# Antibody Fv variants against the nucleoid-associated protein GXZ93_06075

The target is the nucleoid-associated protein GXZ93_06075 from Actinomycetota.

Target sequence: MGFNYGDLMKQAKAMQRQLDKIREEIKGMVFEASSGGGAVKVKVDGEQVVREVKIEKEVIDSDDIEMLEDLVLVAINDAINKSKEEYKAKMSSITGGINMPGMF

Starting Fv, with VH and VL each numbered sequentially: VH: QVQLVQSGAEVKKPGASVKVSCKGSGYTRRPLSLHWVRQAPGQRLEWIGEIRLFRLTARYNQKFKGRVTLTVDISASTAYMELSSLRSEDTAVYYCARLNVDLLTLAIWGQGTLVTVSS VL: DVVMTQSPLSLPVTPGEPASISCRSSQSLVRSNGKNRLNWYLQKPGQSPQLLIYGASNRASGVPDRFSGSGSGTDFTLKISRVEAEDVGVYYCMQNVQKPWTFGQGTKVEIK

Structure prediction before any mutation:
Amino acid sequence: MGFNYGDLMKQAKAMQRQLDKIREEIKGMVFEASSGGGAVKVKVDGEQVVREVKIEKEVIDSDDIEMLEDLVLVAINDAINKSKEEYKAKMSSITGGINMPGMF
Amino acid sequence: QVQLVQSGAEVKKPGASVKVSCKGSGYTRRPLSLHWVRQAPGQRLEWIGEIRLFRLTARYNQKFKGRVTLTVDISASTAYMELSSLRSEDTAVYYCARLNVDLLTLAIWGQGTLVTVSS
Amino acid sequence: DVVMTQSPLSLPVTPGEPASISCRSSQSLVRSNGKNRLNWYLQKPGQSPQLLIYGASNRASGVPDRFSGSGSGTDFTLKISRVEAEDVGVYYCMQNVQKPWTFGQGTKVEIK
């Protein structure tokens, strides 16, 4: 059996099309996270764009606005991490062991 | 599974400094803040201050401002409390504790570090 | 600073009997939404504090039903409906409405 560069290029292009398809699928997804016992809720899409921030009045403290800001930061970072983890998981299922540590 | 493990007991002379470490493990997500609380023998618990881990800023009980410094090494998952110009009344068990962002109070505590200041 | 005052400071109890601990604050602990920033901790002998109650009345995970918290504003109560030997230790109320966060003097519960 001989190796053919033309066959290798076809396999690489097929892999790239699979990866692009995954990116399009994730693009339409929504990832949610919360903090403050649900008083702060955030939605992020598959392109890691923050789409929604909801804050219940019960978490607002005029004597500690920094706490509110930090709760928002926690929820945003959690939602973004869910988006990244889903992307990583879908890439891993396609690459089937090609996924190298530190690929992100 | 989340744990806070503190450094061991220390004996210091008046005027010295002490630096207590608090290492987090059982990684889920970066905690919002770490707090330090002390308890002198037979006394009530006393809040020292906090360090906010996203902001990397500290807030101190005014009683300790100027003598206490809170720092963190994020890559080592370790927070530090340094108390300078030690006096005998600083003899206490020093605790680190994590703020639970859903309960909005201190839920997970380290085992405590005894600091003894004696001449 | 918000001053937290507990009563009694010592509470010997016969096993199986109820216990009640009062906590008073020098300022209101209630937020604009009606929720209170008052917490109860138990420090068993030789151990770190453990959270029992948060938000005045909510039991932390794993805390038995015999523990209940009540009160609002400046007056709060922790009740143990039937004291068990494992409940021995010092109970602290703590406010986290204003920094510095402050604790009560403690109530030592012990078996008589």
């Amino acid at each position: 059996m001989g190796f053919n560069y033309g066959d290798l290029m076809k396999q690489a292009k097929a892999m790239q099309r699979q990866l692009d398809k995954i990116r399009e699928e994730i693009k339409g997804m929504v990832f949610e996270a919360s903090s403050g016992g649900g008083a702060v809720k955030v939605k992020v899409d598959g392109e890691q764009v923050v789409r929604e921030v909801k804050i219940e009045k019960e978490v607002i403290d005029s004597d500690d606005i920094e706490m509110l800001e930090d709760l928002v930061l926690v929820a945003i970072n959690d939602a973004i991490n869910k988006s990244k983890e889903e992307y990583k998981a879908k890439m891993s299922s396609i690459t089937g062991g090609i996924n190298m540590p530190g690929m992100f | 599974q989340v744990q806070l493990v503190q450094s061991g007991a220390e004996v210091k002379k008046p005027g010295a400094s002490v630096k207590v470490s608090c290492k987090g493990s059982g990684y889920t997500r970066r905690p919002l803040s770490l707090h330090w609380v002390r308890q002198a023998p037979g006394q009530r618990l006393e809040w020292i201050g906090e360090i906010r881990l996203f902001r990397l800023t500290a807030r101190y009980n005014q009683k300790f401002k100027g003598r206490v410094t809170l720092t963190v090494d994020i890559s080592a998952s370790t927070a530090y409390m340094e108390l300078s110009s030690l006096r005998s009344e600083d003899t206490a068990v020093y605790y680190c504790a994590r703020l639970n962002v859903d309960l909005l109070t201190l839920a997970i505590w380290g085992q405590g570090t005894l600091v003894t200041v004696s001449s | 600073d918000v001053v937290m005052t507990q009563s009694p400071l010592s509470l010997p109890v016969t096993p199986g009997e109820p216990a009640s601990i009062s906590c008073r604050s020098s300022q209101s602990l209630v937020r604009s939404n009606g929720k209170n920033r008052l917490n109860w901790y138990l420090q068993k002998p030789g151990q770190s504090p453990q959270l029992l109650i948060y938000g005045a009345s909510n039991r932390a995970s794993g805390v038995p039903d015999r523990f209940s918290g009540s009160g609002s504003g400046t007056d709060f109560t922790l009740k143990i409906s039937r004291v068990e030997a494992e409940d021995v230790g010092v109970y602290y109320c703590m406010q986290n409405v204003q920094k510095p966060w402050t604790f009560g003097q403690g109530t030592k519960v012990e078996i008589k």

Every structure and effect on binding here is a presumably reasonable estimate from a structure prediction model, and none is measured.

## Candidate 1: R to K at VH position 59

What happens when lysine replaces this CDR-H2 arginine?

Prediction: Predicted affinity holds steady. VH R59 forms a salt bridge with target D64, whereas the lysine pairs with target E66, and VL R31 gains a bridge to target D63. This acidic stretch seems to offer a positive charge several comparable partners. The starting design remains the running best.

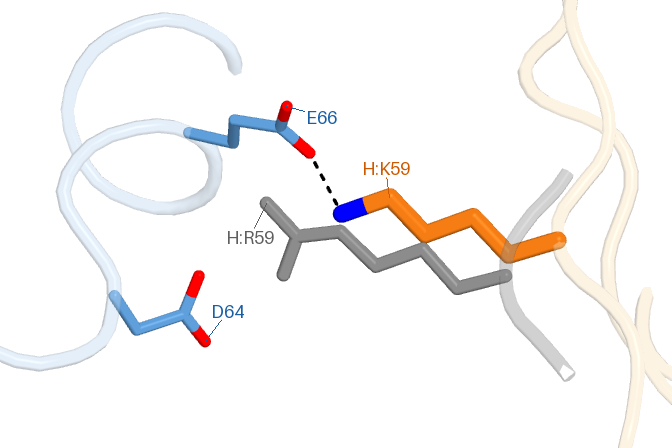
R to K at VH position 59, with the old side chain in gray, the new one in orange and target D64 and E66 in blue. Dashes in these pictures mark polar contacts in a single prediction; the description keeps to bonds found in a majority of the models.

## Candidate 2: R to K at VH position 55, N to D at VL position 33

How does the Fv fare with a lysine in CDR-H2 and an aspartate in CDR-L1?

Prediction: It is predicted to bind worse. VH R55 bridges target E69 and D70, and VL N33 hydrogen-bonds to the backbone of target E58. The candidate cannot be placed reliably, so its contacts are unknown. Lysine may span two carboxylates less well, and aspartate brings negative charge toward an acidic surface, but neither change can be blamed separately.

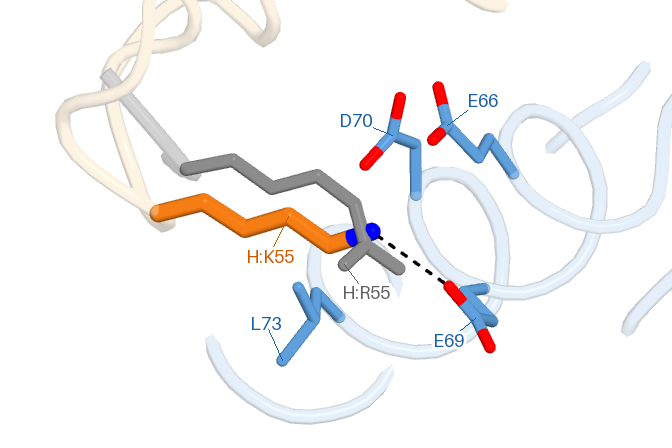
R to K at VH position 55, with target E66, E69, D70 and L73.

## Candidate 3: L to K at VH position 32

What does a positive charge do in place of this CDR-H1 leucine?

Prediction: The change is expected to reduce affinity. VH L32 rests against target M67, D70 and V74, and with lysine the model finds no trustworthy arrangement of the complex. Despite the nearby aspartate, the site is probably too hydrophobic for a charge.

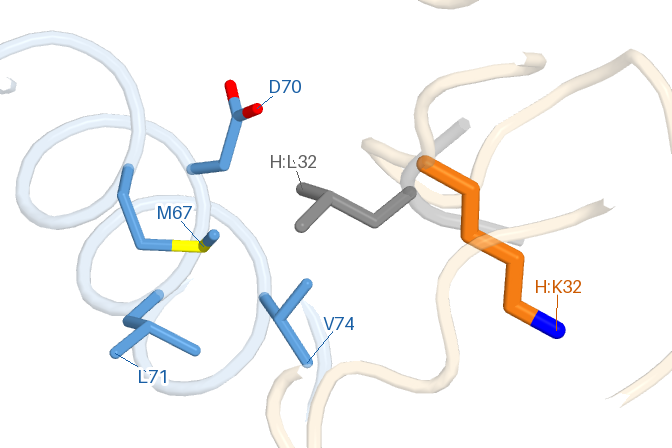
L to K at VH position 32, with target M67, D70, L71 and V74.

## Candidate 4: R to F at VH position 29

How does an aromatic ring compare with arginine here in CDR-H1?

Prediction: The two come out about level. VH R29 lies against target V74 and forms a salt bridge with target D78, while phenylalanine makes no consistent contact. That the loss barely registers suggests this bridge contributes little. The running best is unchanged.

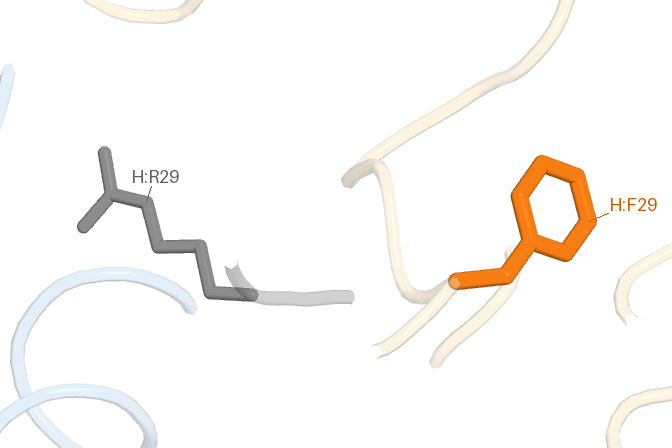
R to F at VH position 29, with the old binder laid onto the new pose.

## Candidate 5: R to K at VH position 52

Does it matter which basic residue fills this CDR-H2 position?

Prediction: The lysine version is predicted to bind better. VH R52 bridges target D64 and D70 and touches M67. VH K52 instead bridges target E66 and D70, both on the same helix. Its compact ammonium group may fit between those carboxylates better than arginine's broad guanidinium. This candidate becomes the running best.

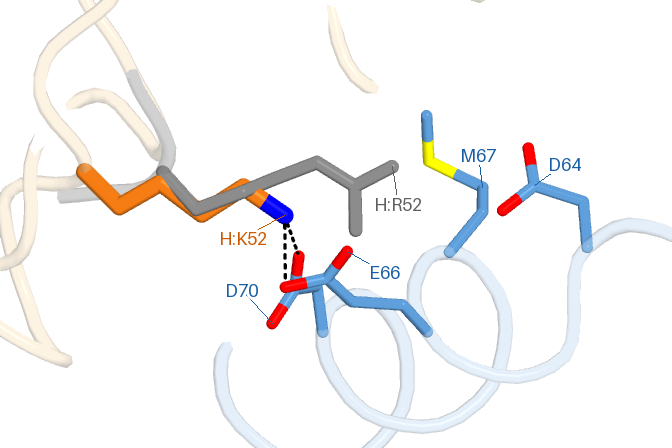
R to K at VH position 52, with target D64, E66, M67 and D70.

## Candidate 6: L to P at VH position 32

With VH K52 in place, what follows from putting proline into CDR-H1?

Prediction: Predicted affinity rises. Proline touches target D70 and V74, just as leucine does in the running best. Elsewhere, VH L99 gains contact with target M67 and VH R55 hydrogen-bonds to the backbone of target E66. Against that, VH R29 loses its salt bridge and VH E50 approaches the like-charged target E66. Proline may stiffen the loop while keeping the contact nonpolar. The change is carried forward.

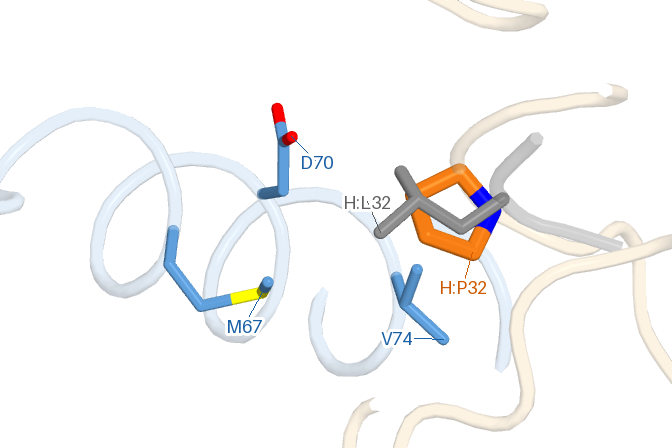
L to P at VH position 32, with target M67, D70 and V74.

## Candidate 7: R to H at VL position 31

What is the effect of histidine at this CDR-L1 position?

Prediction: The candidate comes out behind. The salt bridge from VL R31 to target D61 becomes a hydrogen bond, and histidine also touches target D64. VL N33 loses its hold on target I60, although VL S32 gains hydrogen bonds and VH R29 recovers its bridge. Histidine is mostly neutral, which probably suits this aspartate-rich loop less well.

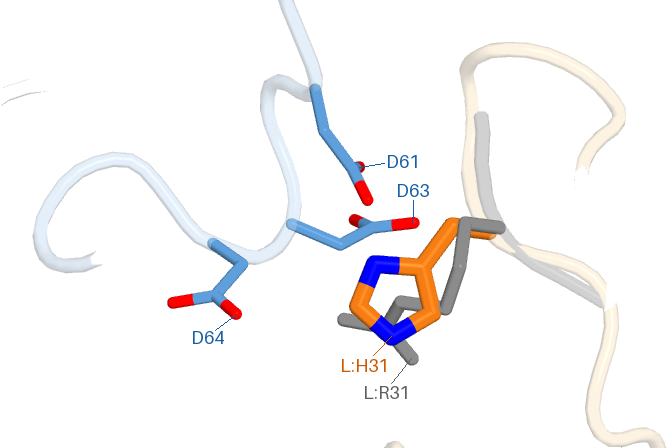
R to H at VL position 31, with target D61, D63 and D64.

## Candidate 8: F to L at VH position 54, R to H at VH position 55

What happens when these CDR-H2 neighbours change together?

Prediction: Predicted affinity falls sharply. VH F54 covers target L73, V74 and N77, of which leucine reaches only L73. Histidine merely grazes target L73, giving up arginine's salt bridges to E69 and D70 and its hydrogen bond to the E66 backbone. Nonpolar contact and charge pairing are lost together, so their shares of the damage cannot be separated.

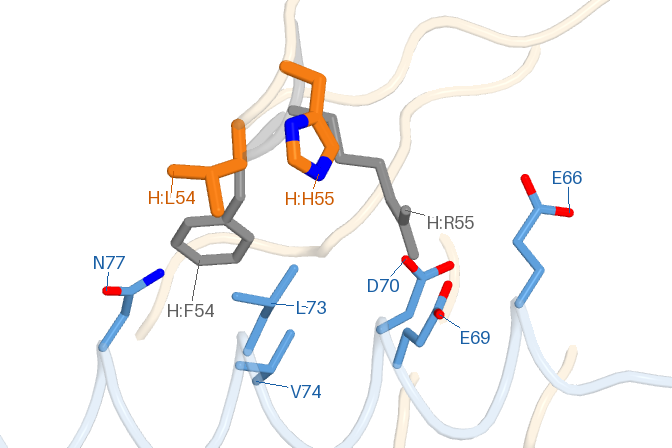
F to L at VH position 54 and R to H at VH position 55, with target E66, E69, D70, L73, V74 and N77.

## Candidate 9: L to F at VH position 99, V to I at VH position 101

How do two larger hydrophobic side chains fare in CDR-H3?

Prediction: Together they are expected to enhance affinity. VH F99 meets target M67, as leucine does. VH I101 keeps valine's contacts with target S35, L71 and V74 and its backbone hydrogen bond to G36, and also reaches D70. Fuller packing plausibly outweighs the loss of a hydrogen bond each from VH R55 and VL N33, and of the contact between VH L104 and target L71. Neither change can be credited alone, and both join the running best.

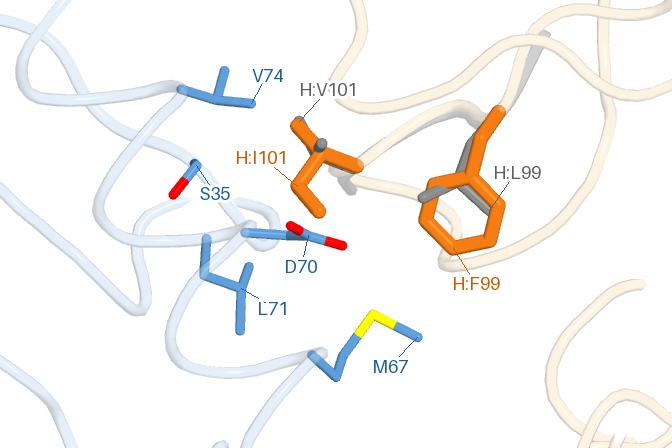
L to F at VH position 99 and V to I at VH position 101, with target S35, M67, D70, L71 and V74.

## Candidate 10: F to I at VH position 54

How does a branched aliphatic side chain compare with the CDR-H2 ring?

Prediction: This candidate is predicted to bind worse. Isoleucine retains target L73 and V74 but misses N77. VH R29 and R55 each regain a polar contact, apparently too little to replace a broad, flat ring lying on the helix.

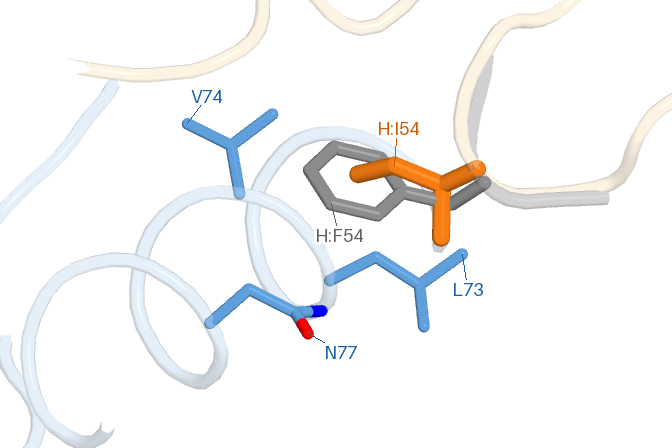
F to I at VH position 54, with target L73, V74 and N77.

## Candidate 11: F to Q at VH position 54

What about a polar amide at the same position?

Prediction: It comes out far behind, even though glutamine touches target L73 and V74 and hydrogen-bonds to N77. Two more hydrogen bonds appear elsewhere, while VH P32 loses packing against target D70, as does VH K52 against target E66. Holding an amide against hydrophobic residues probably costs more than the new bonds repay.

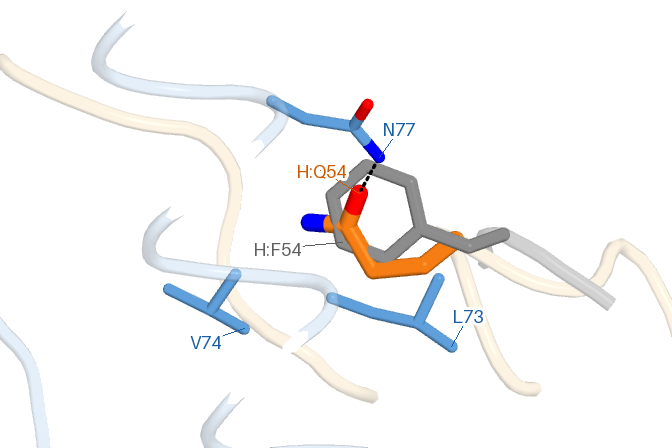
F to Q at VH position 54, with target L73, V74 and N77.

## Candidate 12: F to Y at VH position 54, I to A at VH position 101

What results from adding a hydroxyl in CDR-H2 while trimming a side chain in CDR-H3?

Prediction: Expected affinity is about the same. Tyrosine preserves the ring's contacts with target L73, V74 and N77. Alanine keeps the backbone bond to target G36 and touches V74 but gives up S35, D70 and L71, while VH L104 moves from target M67 to L71. Both changes may be tolerated, or one may offset the other. Neither is kept.

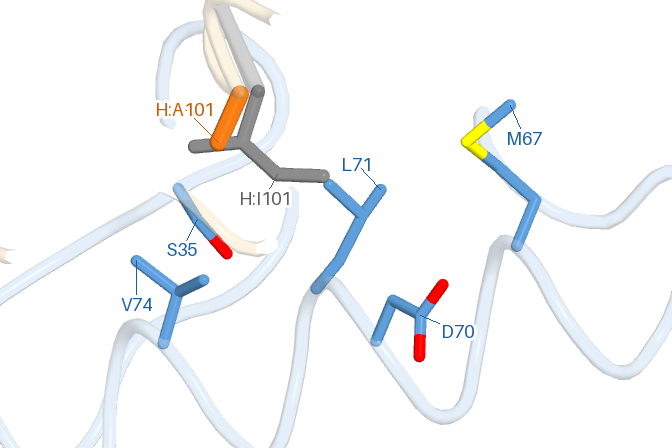
I to A at VH position 101, with target S35, M67, D70, L71 and V74.

## Candidate 13: F to M at VH position 54

How does a long, flexible hydrophobic residue do here?

Prediction: Methionine is expected to reduce affinity. It touches target L73, V74 and N77 just as phenylalanine does, so the contacts do not explain the result. Taken with the other variants here, it suggests that a rigid aromatic ring matters beyond hydrophobicity alone.

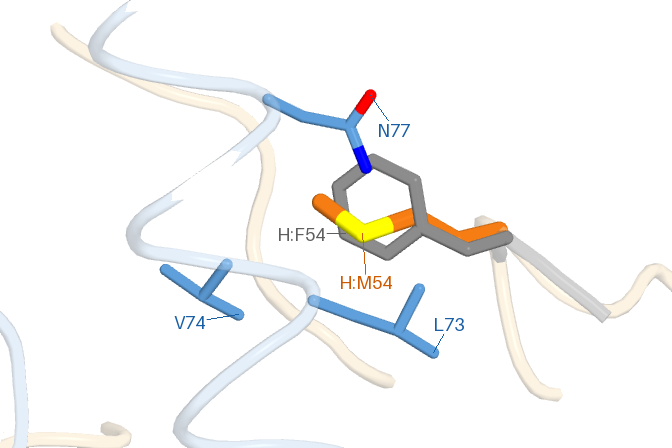
F to M at VH position 54, with target L73, V74 and N77.

## Candidate 14: R to I at VH position 30

What comes of exchanging this CDR-H1 charge for a nonpolar group?

Prediction: Predicted affinity hardly moves. Arginine and isoleucine both only brush target V74, so the position seems peripheral to the interface. The running best keeps its arginine.

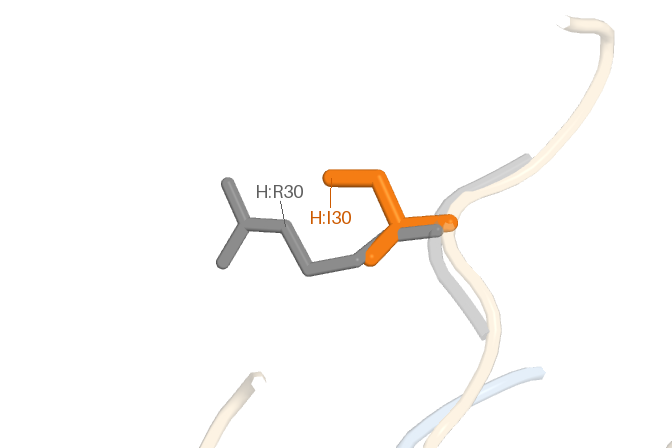
R to I at VH position 30.

## Candidate 15: R to Y at VL position 37

How does tyrosine compare with this CDR-L1 arginine?

Prediction: Predicted affinity falls. VL R37 forms salt bridges with target D61 and D64, whereas tyrosine scarcely reaches D61. VL R31 picks up a bridge to target D64, but VL N33 loses contacts with target E58 and I60. As at VL position 31, the acidic loop appears to prefer a positive partner.

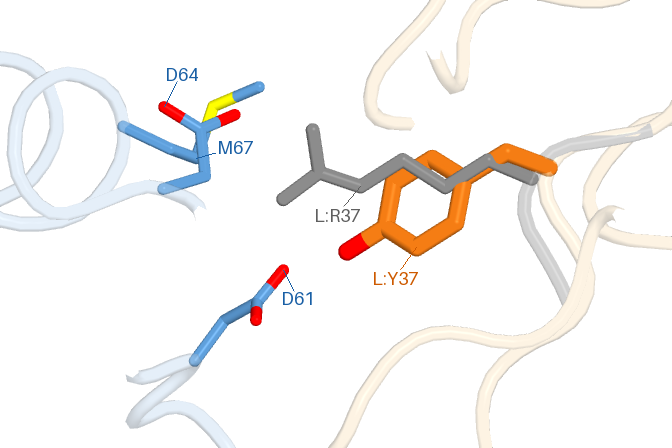
R to Y at VL position 37, with target D61, D64 and M67.

## Candidate 16: P to E at VH position 32

What does a negative charge do in place of the CDR-H1 proline?

Prediction: The candidate is predicted to bind far worse. Proline sits against target D70 and V74, but glutamate finds no lasting contact and the binder shifts. VH R29 leaves target S34, V74 and D78, while VH R30 pairs with target D78 and VH P31 meets target L73 and V74. Repulsion from target D70 may contribute, though lysine's earlier result suggests that either charge is unwelcome.

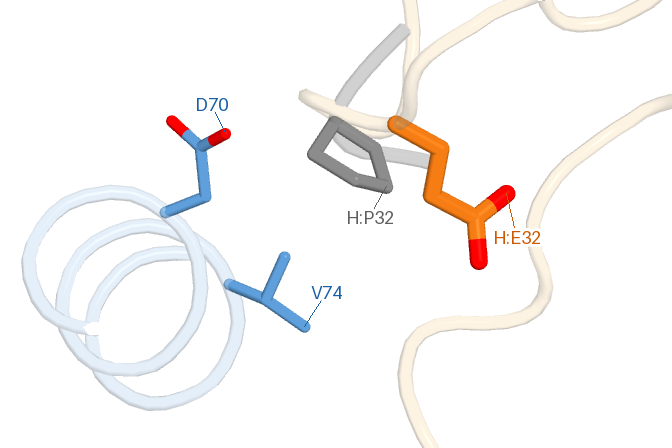
P to E at VH position 32, with target D70 and V74.

## The overall best

Candidate 9 is the overall best. It is predicted to bind far better than the start, with a confidently modelled interface. Its changes are all in VH: L to P at position 32, R to K at position 52, L to F at position 99 and V to I at position 101.

Final sequence: VH: QVQLVQSGAEVKKPGASVKVSCKGSGYTRRPPSLHWVRQAPGQRLEWIGEIKLFRLTARYNQKFKGRVTLTVDISASTAYMELSSLRSEDTAVYYCARFNIDLLTLAIWGQGTLVTVSS VL: DVVMTQSPLSLPVTPGEPASISCRSSQSLVRSNGKNRLNWYLQKPGQSPQLLIYGASNRASGVPDRFSGSGSGTDFTLKISRVEAEDVGVYYCMQNVQKPWTFGQGTKVEIK

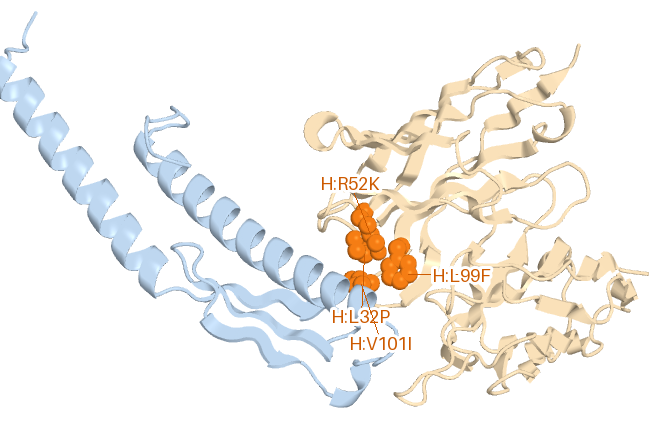
The whole final complex, with the target in pale blue, the binder in pale orange and side chains that differ from the start as orange spheres.

## What this target wants from a binder

The predictions favor nonpolar contact along the target helix from M67 to N77. VH position 54 does best with an aromatic ring, phenylalanine or possibly tyrosine, and VH position 32 with proline. VH F99 and I101 are favored as a pair, while VH I101 and D102 hydrogen-bond to the backbone of the target's G36–G37 loop.

Around this patch, the predictions favor positive charges: VH K52 and R55 facing target E66, E69 and D70, and VL R31 and R37 facing target D61 and D64. VH positions 29, 30 and 59 tolerate the replacements tried.

They disfavor either charge at VH position 32, non-aromatic residues at VH position 54, and removing the arginines at VL positions 31 and 37. Replacing VH R55 also looks risky, though it is only tested alongside other changes.